The binder covers a largely helical surface of a eukaryotic proteasome subunit beta, where aromatic and aliphatic side chains lie beside charged ones and loops complete the site. The binder is an 83-residue minibinder that meets this surface with two helices and the loop between them.

Target: MESVFGLVGNGFVIVAADTSAVHSILVHKSNEDKIMVLDSHKLVAASGEPGDRVQFTEYIQKNVALYQFRNGIPLTTAAAANFTRGELATALRKNPYSVNVLLAGYDKETGPSLYYIDYIATLHKVEKGAFGYGSYFSLAMMDRHYHSGMTEEEAIDLVDKCILEIRSRLVVAPPNFVIKIVDKNGAREVAWRESIKDGVSVPSA

Starting binder: PPHLTKRERIAAQIAALMREFLAELAPLAAKLARIRAAGRYSDPAESDDDGDDPELMSFDQLIERMGELGKRLGLRILAVLAQ

Structure prediction before any mutation:
């Protein structure tokens, strides 16, 4: 059961995703990073069929890189989101991707933004968003505690509360999480949150 | 079907549990989405009982019910895998 979520803070976007590689409902792998860096100031967190997810996000990354190479400037976050939606829409007519996407970025002139893009190519600019079964619990937590202008420390605390809530509802194989932030200085990894119930620790990068 | 392996029978049982789970989740998710769209998180349930009708549940009751469904699914899957 997959969990991908994010929120917009004061000058940044934070995104979290579970690291479970799931086929059906069975955990296949426990350390998959579902948050790809599209360029220095953009993150995409994807959920869905693992092959489609990897193929689609790599396709988007290559096209974002090609645009920057040809034009000498990066896409805006909004333009990258609209391109991503357009590619999902095009695929619907031929061979649909079973992928949902949160696209996060920071633009020099417009600041942080987060885009919710589902597999049927709906697109929403949001302040908080989530996909997967965990979305019901993470959105409930964010609905209660989110406020505009959150600091990085407040946002990390809220993300940790969401992770704990999701883990409390998933008694079988509690998921690990990766957390990333994008701000004016670019995208960076904040943490990996591992389950302590297994007694096995893996150092965060 | 008598030609299915044990592995194939287990996969079919888990698929059936998943379909049941998703069918139960759908009306809860639909009601929750309407509450979120309206911004009425604090509206009380129409009944003090924890009945089965999602349309009568509060925001908090819906969240707790969804969590219960997920926990039940996980335990039922463990039982199938243990046979």
């Amino acid at each position: 059961m997959e969990s991908v979520f994010g929120l917009v803070g004061n000058g940044f976007v934070i995104v979290a995703a579970d690291t479970s590689a799931v086929h059906s409902i069975l955990v296949h792998k426990s350390n998959e990073d579902k948050i790809m860096v599209l360029d220095s100031h953009k993150l995409v967190a994807a959920s869905g069929e693992p092959g489609d997810r990897v193929q689609f996000t790599e396709y988007i990354q290559k096209n974002v890189a090609l645009y920057q190479f040809r034009n000498g400037i990066p896409l805006t976050t909004a333009a990258a989101a609209n391109f991503t939606r357009g590619e999902l829409a095009t695929a619907l007519r031929k061979n649909p991707y079973s992928v949902n996407v949160l696209l996060a970025g920071y633009d020099k002139e417009t600041g942080p933004s987060l885009y919710y893009i589902d597999y049927i190519a709906t697109l929403h600019k949001v302040e908080k968003g989530a996909f997967g079964y965990g979305s019901y619990f993470s959105l409930a937590m964010m609905d209660r505690h989110y406020h505009s202008g959150m600091t990085e420390e407040e946002a990390i605390d809220l993300v940790d509360k969401c992770i704990l809530e999701i883990r409390s509802r998933l008694v079988v194989a509690p998921p690990n999480f990766v957390i990333k932030i994008v701000d004016k200085n670019g995208a960076r990894e904040v943490a990996w949150r591992e389950s302590i119930k297994d007694g096995v620790s893996v150092p965060s990068a | 079907p008598p030609h299915l392996t044990k592995r194939e029978r287990i996969a079919a049982q888990i698929a059936a549990l998943m379909r049941e789970f998703l069918a139960e989740l759908a009306p809860l998710a639909a009601k929750l989405a309407r509450i979120r769209a309206a911004g009425r998180y604090s509206d009380p349930a129409e009944s003090d009982d924890d009945g089965d009708d999602p349309e009568l549940m509060s925001f908090d009751q819906l969240i707790e019910r969804m969590g219960e469904l997920g926990k039940r699914l996980g335990l039922r899957i463990l039982a199938v895998l243990a046979q």

All structures and binding effects are model predictions, and experiments might show otherwise. Every swap was made in the binder, and each mutant was compared with the current lead, initially the starting design.

## Mutant 1: Phe59Tyr

In the Phe59Tyr variant, the predicted interaction with the target was strengthened. On helix 2, phenylalanine had rested against target Ala140. Tyrosine kept that contact and also packed against and hydrogen-bonded to target Asp143, while binder Ile63 reached target Tyr136. The added hydroxyl probably suited this boundary between nonpolar and charged surface. The swap was carried forward.

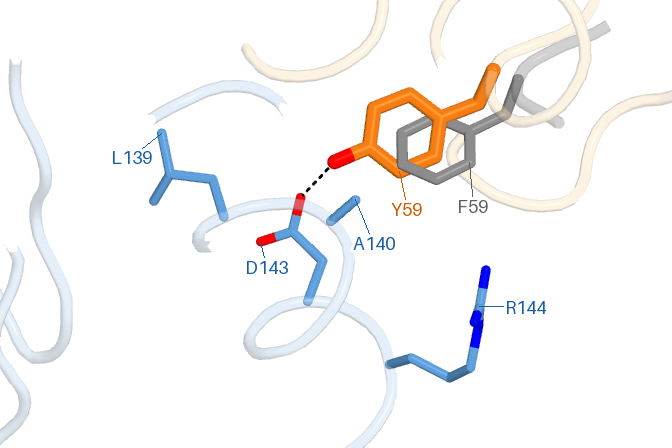
Phe59Tyr near target Ala140 and Asp143, with the old side chain gray, the new one orange and target residues blue. Here and below, any dashes link polar atoms that lie close in one sampled model; the text counts only contacts that most of the models share.

## Mutant 2: Tyr41Ile

As a result of Tyr41Ile, predicted affinity was gained. This loop position lay against target Asp143 with either side chain, so the contacts did not explain the gain. Ile41 joined Tyr59 in the current lead.

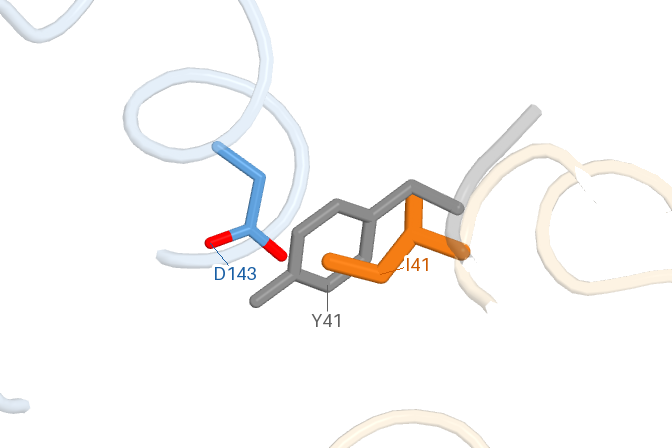
Tyr41Ile beside target Asp143.

## Mutant 3: Arg36Val, Ile41Val, Ile63Val

The binder with Arg36Val, Ile41Val and Ile63Val was a far weaker predicted hit than the current lead. It could not be placed reliably on the target, leaving its contacts unknown. Valine cannot reproduce the salt bridge from Arg36 to target Asp143, and it shortened two packing side chains, but the individual costs were not separable.

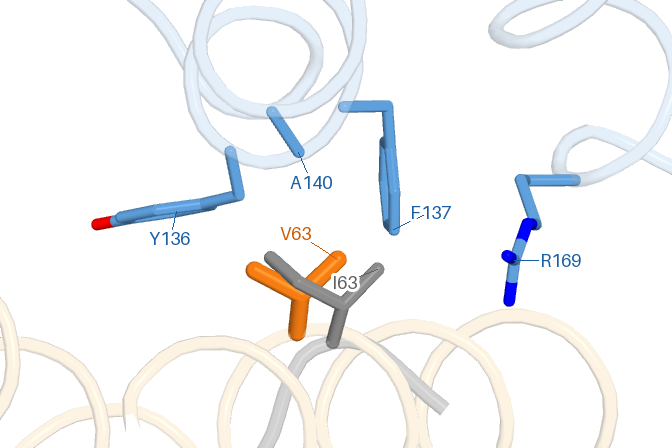
Ile63Val near target Tyr136, Phe137 and Ala140.

## Mutant 4: Met18Trp

With Met18Trp, modelled binding persisted essentially unchanged. On helix 1, methionine had grazed target Ile25, whereas tryptophan lay against target Met1. Binder Leu75 also met target Val171. These new contacts brought no clear benefit, and Met18 stayed.

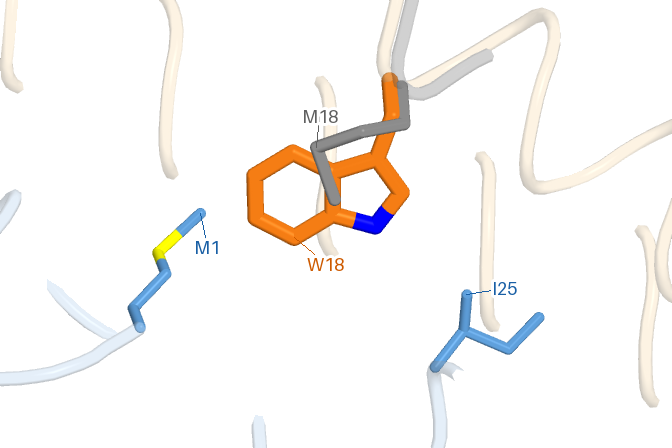
Met18Trp with target Met1 and Ile25.

## Mutant 5: Leu73Val

In the Leu73Val variant, the computed interaction was preserved. Both side chains only brushed target Met1 from helix 2, which may explain why shortening was tolerated. A backbone hydrogen bond from binder Gly70 to target Tyr133 disappeared without evident cost. The swap was not kept.

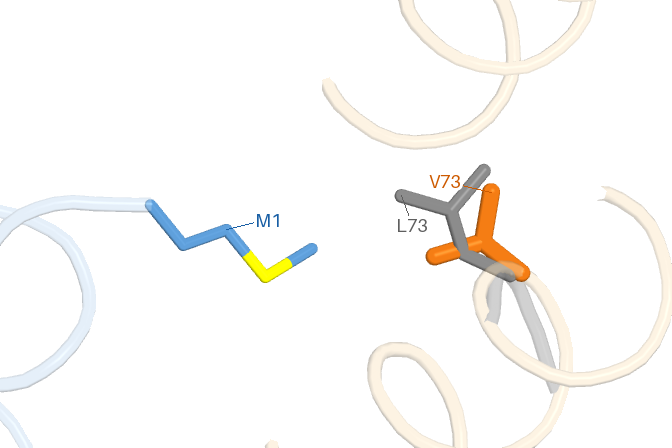
Leu73Val beside target Met1.

## Mutant 6: Ile77Leu

As a result of Ile77Leu, predicted affinity was neither gained nor lost. Either isomer on helix 2 packed against target Ile25, suggesting that this nonpolar contact was indifferent to the change in branching. Ile77 remained.

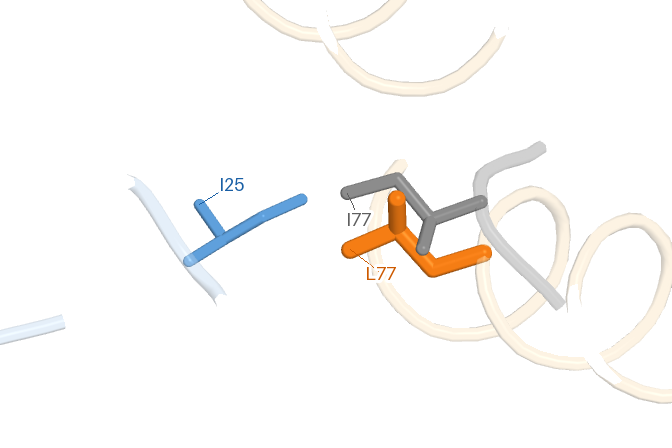
Ile77Leu beside target Ile25.

## Mutant 7: Arg7Tyr

The binder with Arg7Tyr was predicted to be a hit comparable to the current lead. Neither residue made a lasting target contact from this early part of helix 1, consistent with little effect from trading a charge for a ring. Arg7 was retained.

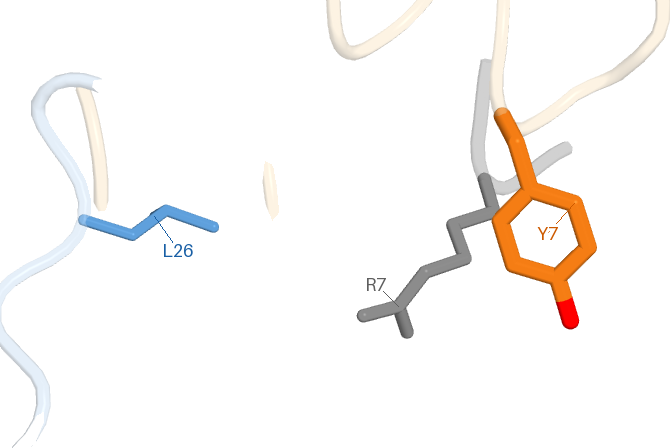
Arg7Tyr shown with target Leu26.

## Mutant 8: Lys71Arg

For Lys71Arg, computed binding stayed about level with the current lead. Lysine on helix 2 had leaned on target Arg169, which arginine scarcely reached, while binder Ile14 picked up target Leu26. This charge-preserving swap was not carried forward.

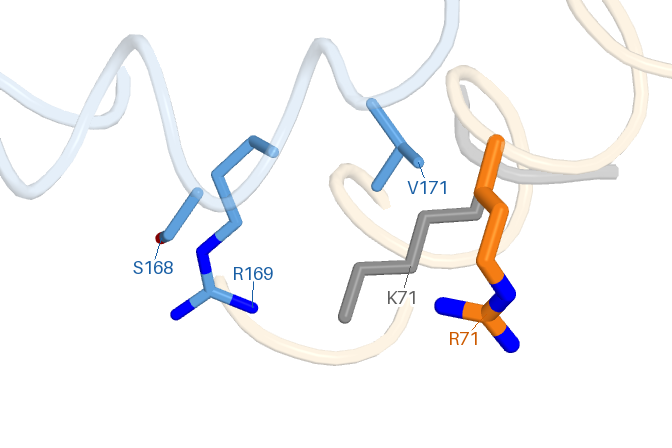
Lys71Arg near target Ser168, Arg169 and Val171.

## Mutant 9: Leu25Ile, Asp60Trp, Met66Leu

In the Leu25Ile, Asp60Trp and Met66Leu variant, the predicted interaction was weakened. Binder positions 25 and 66 kept their contacts with the target's aromatic residues, though Gly70 lost its backbone bond to target Tyr133. Trp60 lay against target Ala140 and Arg144 in place of aspartate's salt bridge to Arg144. Losing that charge pair was a plausible cause, but it was not tested alone.

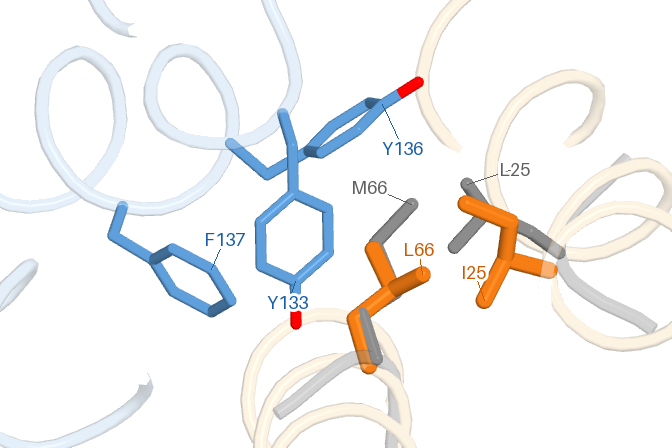
Met66Leu and Leu25Ile with target Tyr133, Tyr136 and Phe137.

## Mutant 10: Ala11Lys

Ala11Lys brought neither a gain nor a loss in expected affinity. Position 11 on helix 1 had no stable hold on the target before or after, so the added charge apparently found no partner. Binder Tyr59 regained packing against target Asp143, but the current lead stood.

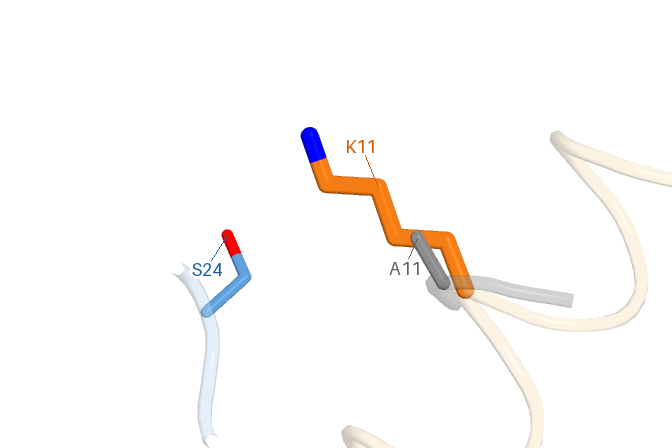
Ala11Lys shown with target Ser24.

## Mutant 11: Ile63Leu

The Ile63Leu binder was modelled as a hit on a par with the current lead. Leucine on helix 2 covered the same target residues, Tyr136, Phe137 and Ala140, as might be expected of an equally large nonpolar side chain. Binder Ile41 lost its packing against target Asp143, and binder Gly70 its bond to target Tyr133. Ile63 was kept.

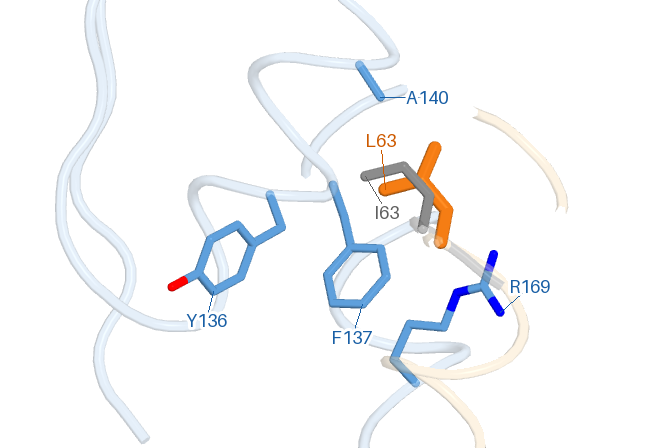
Ile63Leu with target Tyr136, Phe137 and Ala140.

## Mutant 12: Gly70Ala, Leu73Gly, Leu78Val

With Gly70Ala, Leu73Gly and Leu78Val, predicted binding deteriorated sharply. Ala70 only skimmed target Phe137, Arg169 and Leu170, Gly73 made no stable contact, and Val78 hardly reached target Val172, where leucine had packed. Binder positions 66 and 70 lost their backbone bonds to target Tyr133, and Lys71 came off target Arg169. Glycine may also have destabilized helix 2, although no single swap could be blamed.

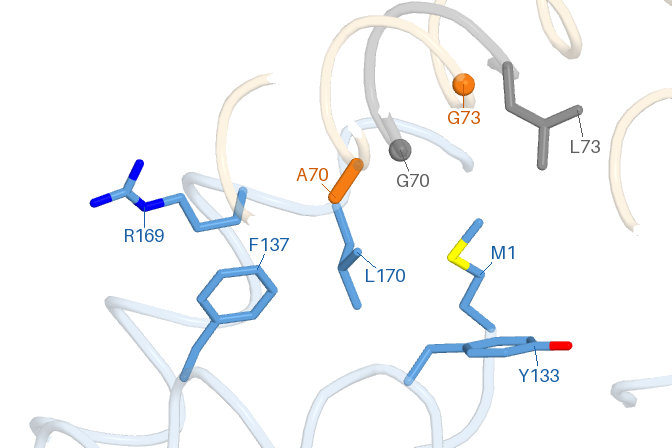
Gly70Ala and Leu73Gly near target Met1, Tyr133, Phe137 and Leu170.

## Mutant 13: Leu32Tyr, Arg36Tyr, Asp60Tyr

In the Leu32Tyr, Arg36Tyr and Asp60Tyr variant, the computed interaction was greatly weakened, and no trustworthy binding arrangement emerged. Leu32 had packed against target Tyr136, while Arg36 and Asp60 had formed salt bridges with target Asp143 and Arg144, respectively. Neutral tyrosines cannot replace those charge pairs, and their bulk may have added crowding.

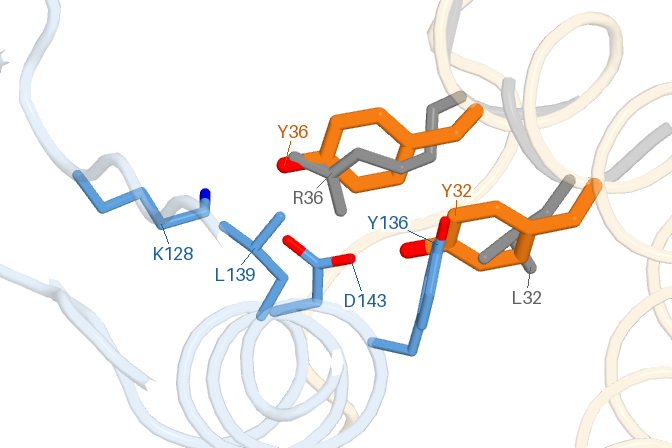
Arg36Tyr and Leu32Tyr, overlaid on the earlier design's pose, with target Tyr136, Leu139 and Asp143.

## Mutant 14: Leu22Glu, Ser42Asp, Gly70Phe

As a result of Leu22Glu, Ser42Asp and Gly70Phe, predicted affinity was gained. Two previously unengaged positions found partners: Glu22 on helix 1 hydrogen-bonded to target Tyr133, and Asp42 in the loop formed a salt bridge with target Arg144. On helix 2, Phe70 traded glycine's backbone bond for packing across target Met1, Tyr133, Tyr136, Phe137 and Leu170, apparently filling vacant nonpolar space.

Nearby, binder Met18 replaced Phe21 against target Met1, and Tyr59 packed against target Asp143. Binder Ile63 left target Tyr136, and Met66 lost its backbone bond to target Tyr133. All three swaps were carried forward, with their separate contributions unresolved.

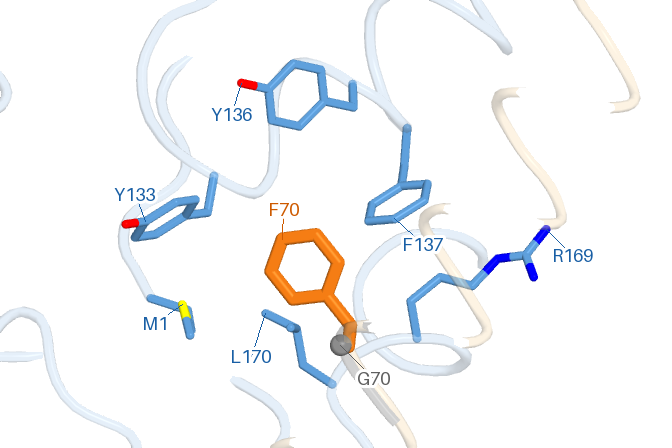
Gly70Phe among target Met1, Tyr133, Tyr136, Phe137 and Leu170.

## Mutant 15: Tyr59Lys, Asp60Glu, Glu64Asn

The binder with Tyr59Lys, Asp60Glu and Glu64Asn, all on helix 2, was a weaker predicted hit than the current lead. Lys59 formed a salt bridge with target Asp143 but left Ala140. Glu60 and Asn64 lacked their predecessors' bridges to target Arg144 and Arg169, and binder Ile41 and Asp42 lost their bonds to Arg144. The new charge pair seemingly could not offset these losses.

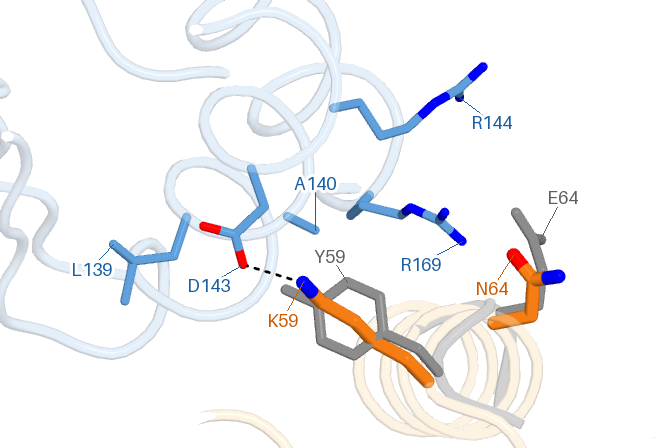
Tyr59Lys and Glu64Asn with target Ala140, Asp143, Arg144 and Arg169.

## Mutant 16: Phe21Asn, Arg36Gln, Leu81Ala

For Phe21Asn, Arg36Gln and Leu81Ala together, modelled binding deteriorated. Binder positions 21 and 25 came away from target Tyr133, and Ala81 only grazed target Leu26, which leucine had covered. Gln36 left target Leu139 and offered Asp143 a hydrogen bond instead of a salt bridge. Both reduced packing and the missing charge may have contributed.

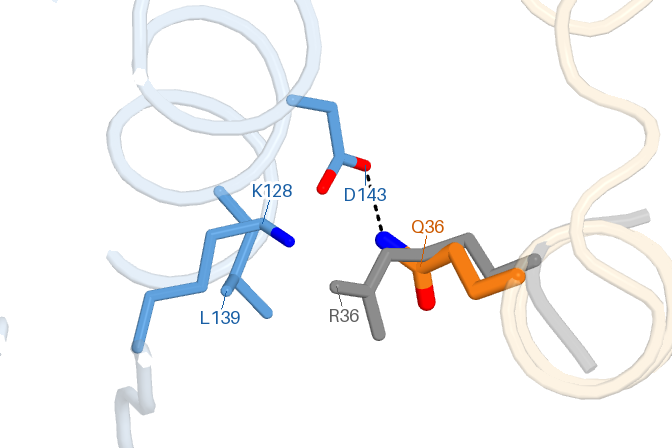
Arg36Gln near target Lys128, Leu139 and Asp143.

## Mutant 17: Arg36Tyr

In the Arg36Tyr variant, the predicted interaction was weakened. Tyrosine on helix 1 touched and hydrogen-bonded to target Asp143, but lacked arginine's salt bridge and its contact with target Leu139. Binder Ile41 and Asp42 also lost their bonds to target Arg144. This single swap suggested that arginine both complemented the target's charge and helped position the binder loop.

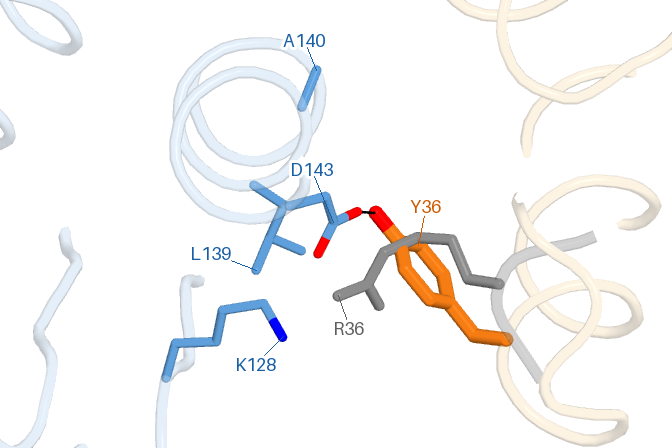
Arg36Tyr near target Leu139, Ala140 and Asp143.

## The resulting design

Mutant 14 was the best overall, with far better predicted binding than the start and a confidently modelled interface. It carried Leu22Glu, Tyr41Ile, Ser42Asp, Phe59Tyr and Gly70Phe.

Final binder: PPHLTKRERIAAQIAALMREFEAELAPLAAKLARIRAAGRIDDPAESDDDGDDPELMSYDQLIERMGELFKRLGLRILAVLAQ

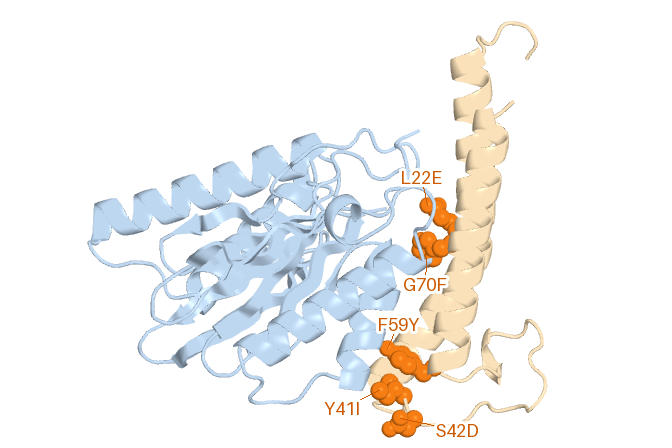
The final complex, with the target pale blue, the binder pale orange and side chains that differ from the start as orange spheres.

## What the predictions favor

The predictions favored a nonpolar core over target Tyr133, Tyr136, Phe137 and Ala140, supplied by binder Met18, Phe21, Leu25, Ala29, Ile63, Met66 and Phe70. Complementary polar groups bordered it: binder Arg36 and Tyr59 for target Asp143, Asp42 and Asp60 for target Arg144, Glu64 for target Arg169, and Glu22 for target Tyr133. Single swaps supported arginine at binder position 36, isoleucine at 41 and tyrosine at 59, whereas Glu22, Asp42 and Phe70 were supported only as a set.

The single swaps at binder positions 7, 11, 18, 63, 71, 73 and 77 made little difference. The predictions argued against replacing Arg36 with a neutral residue, and against combinations that broke salt bridges or shrank packing side chains. They favored a binder that fills the target's aromatic patch while keeping the neighboring charges paired.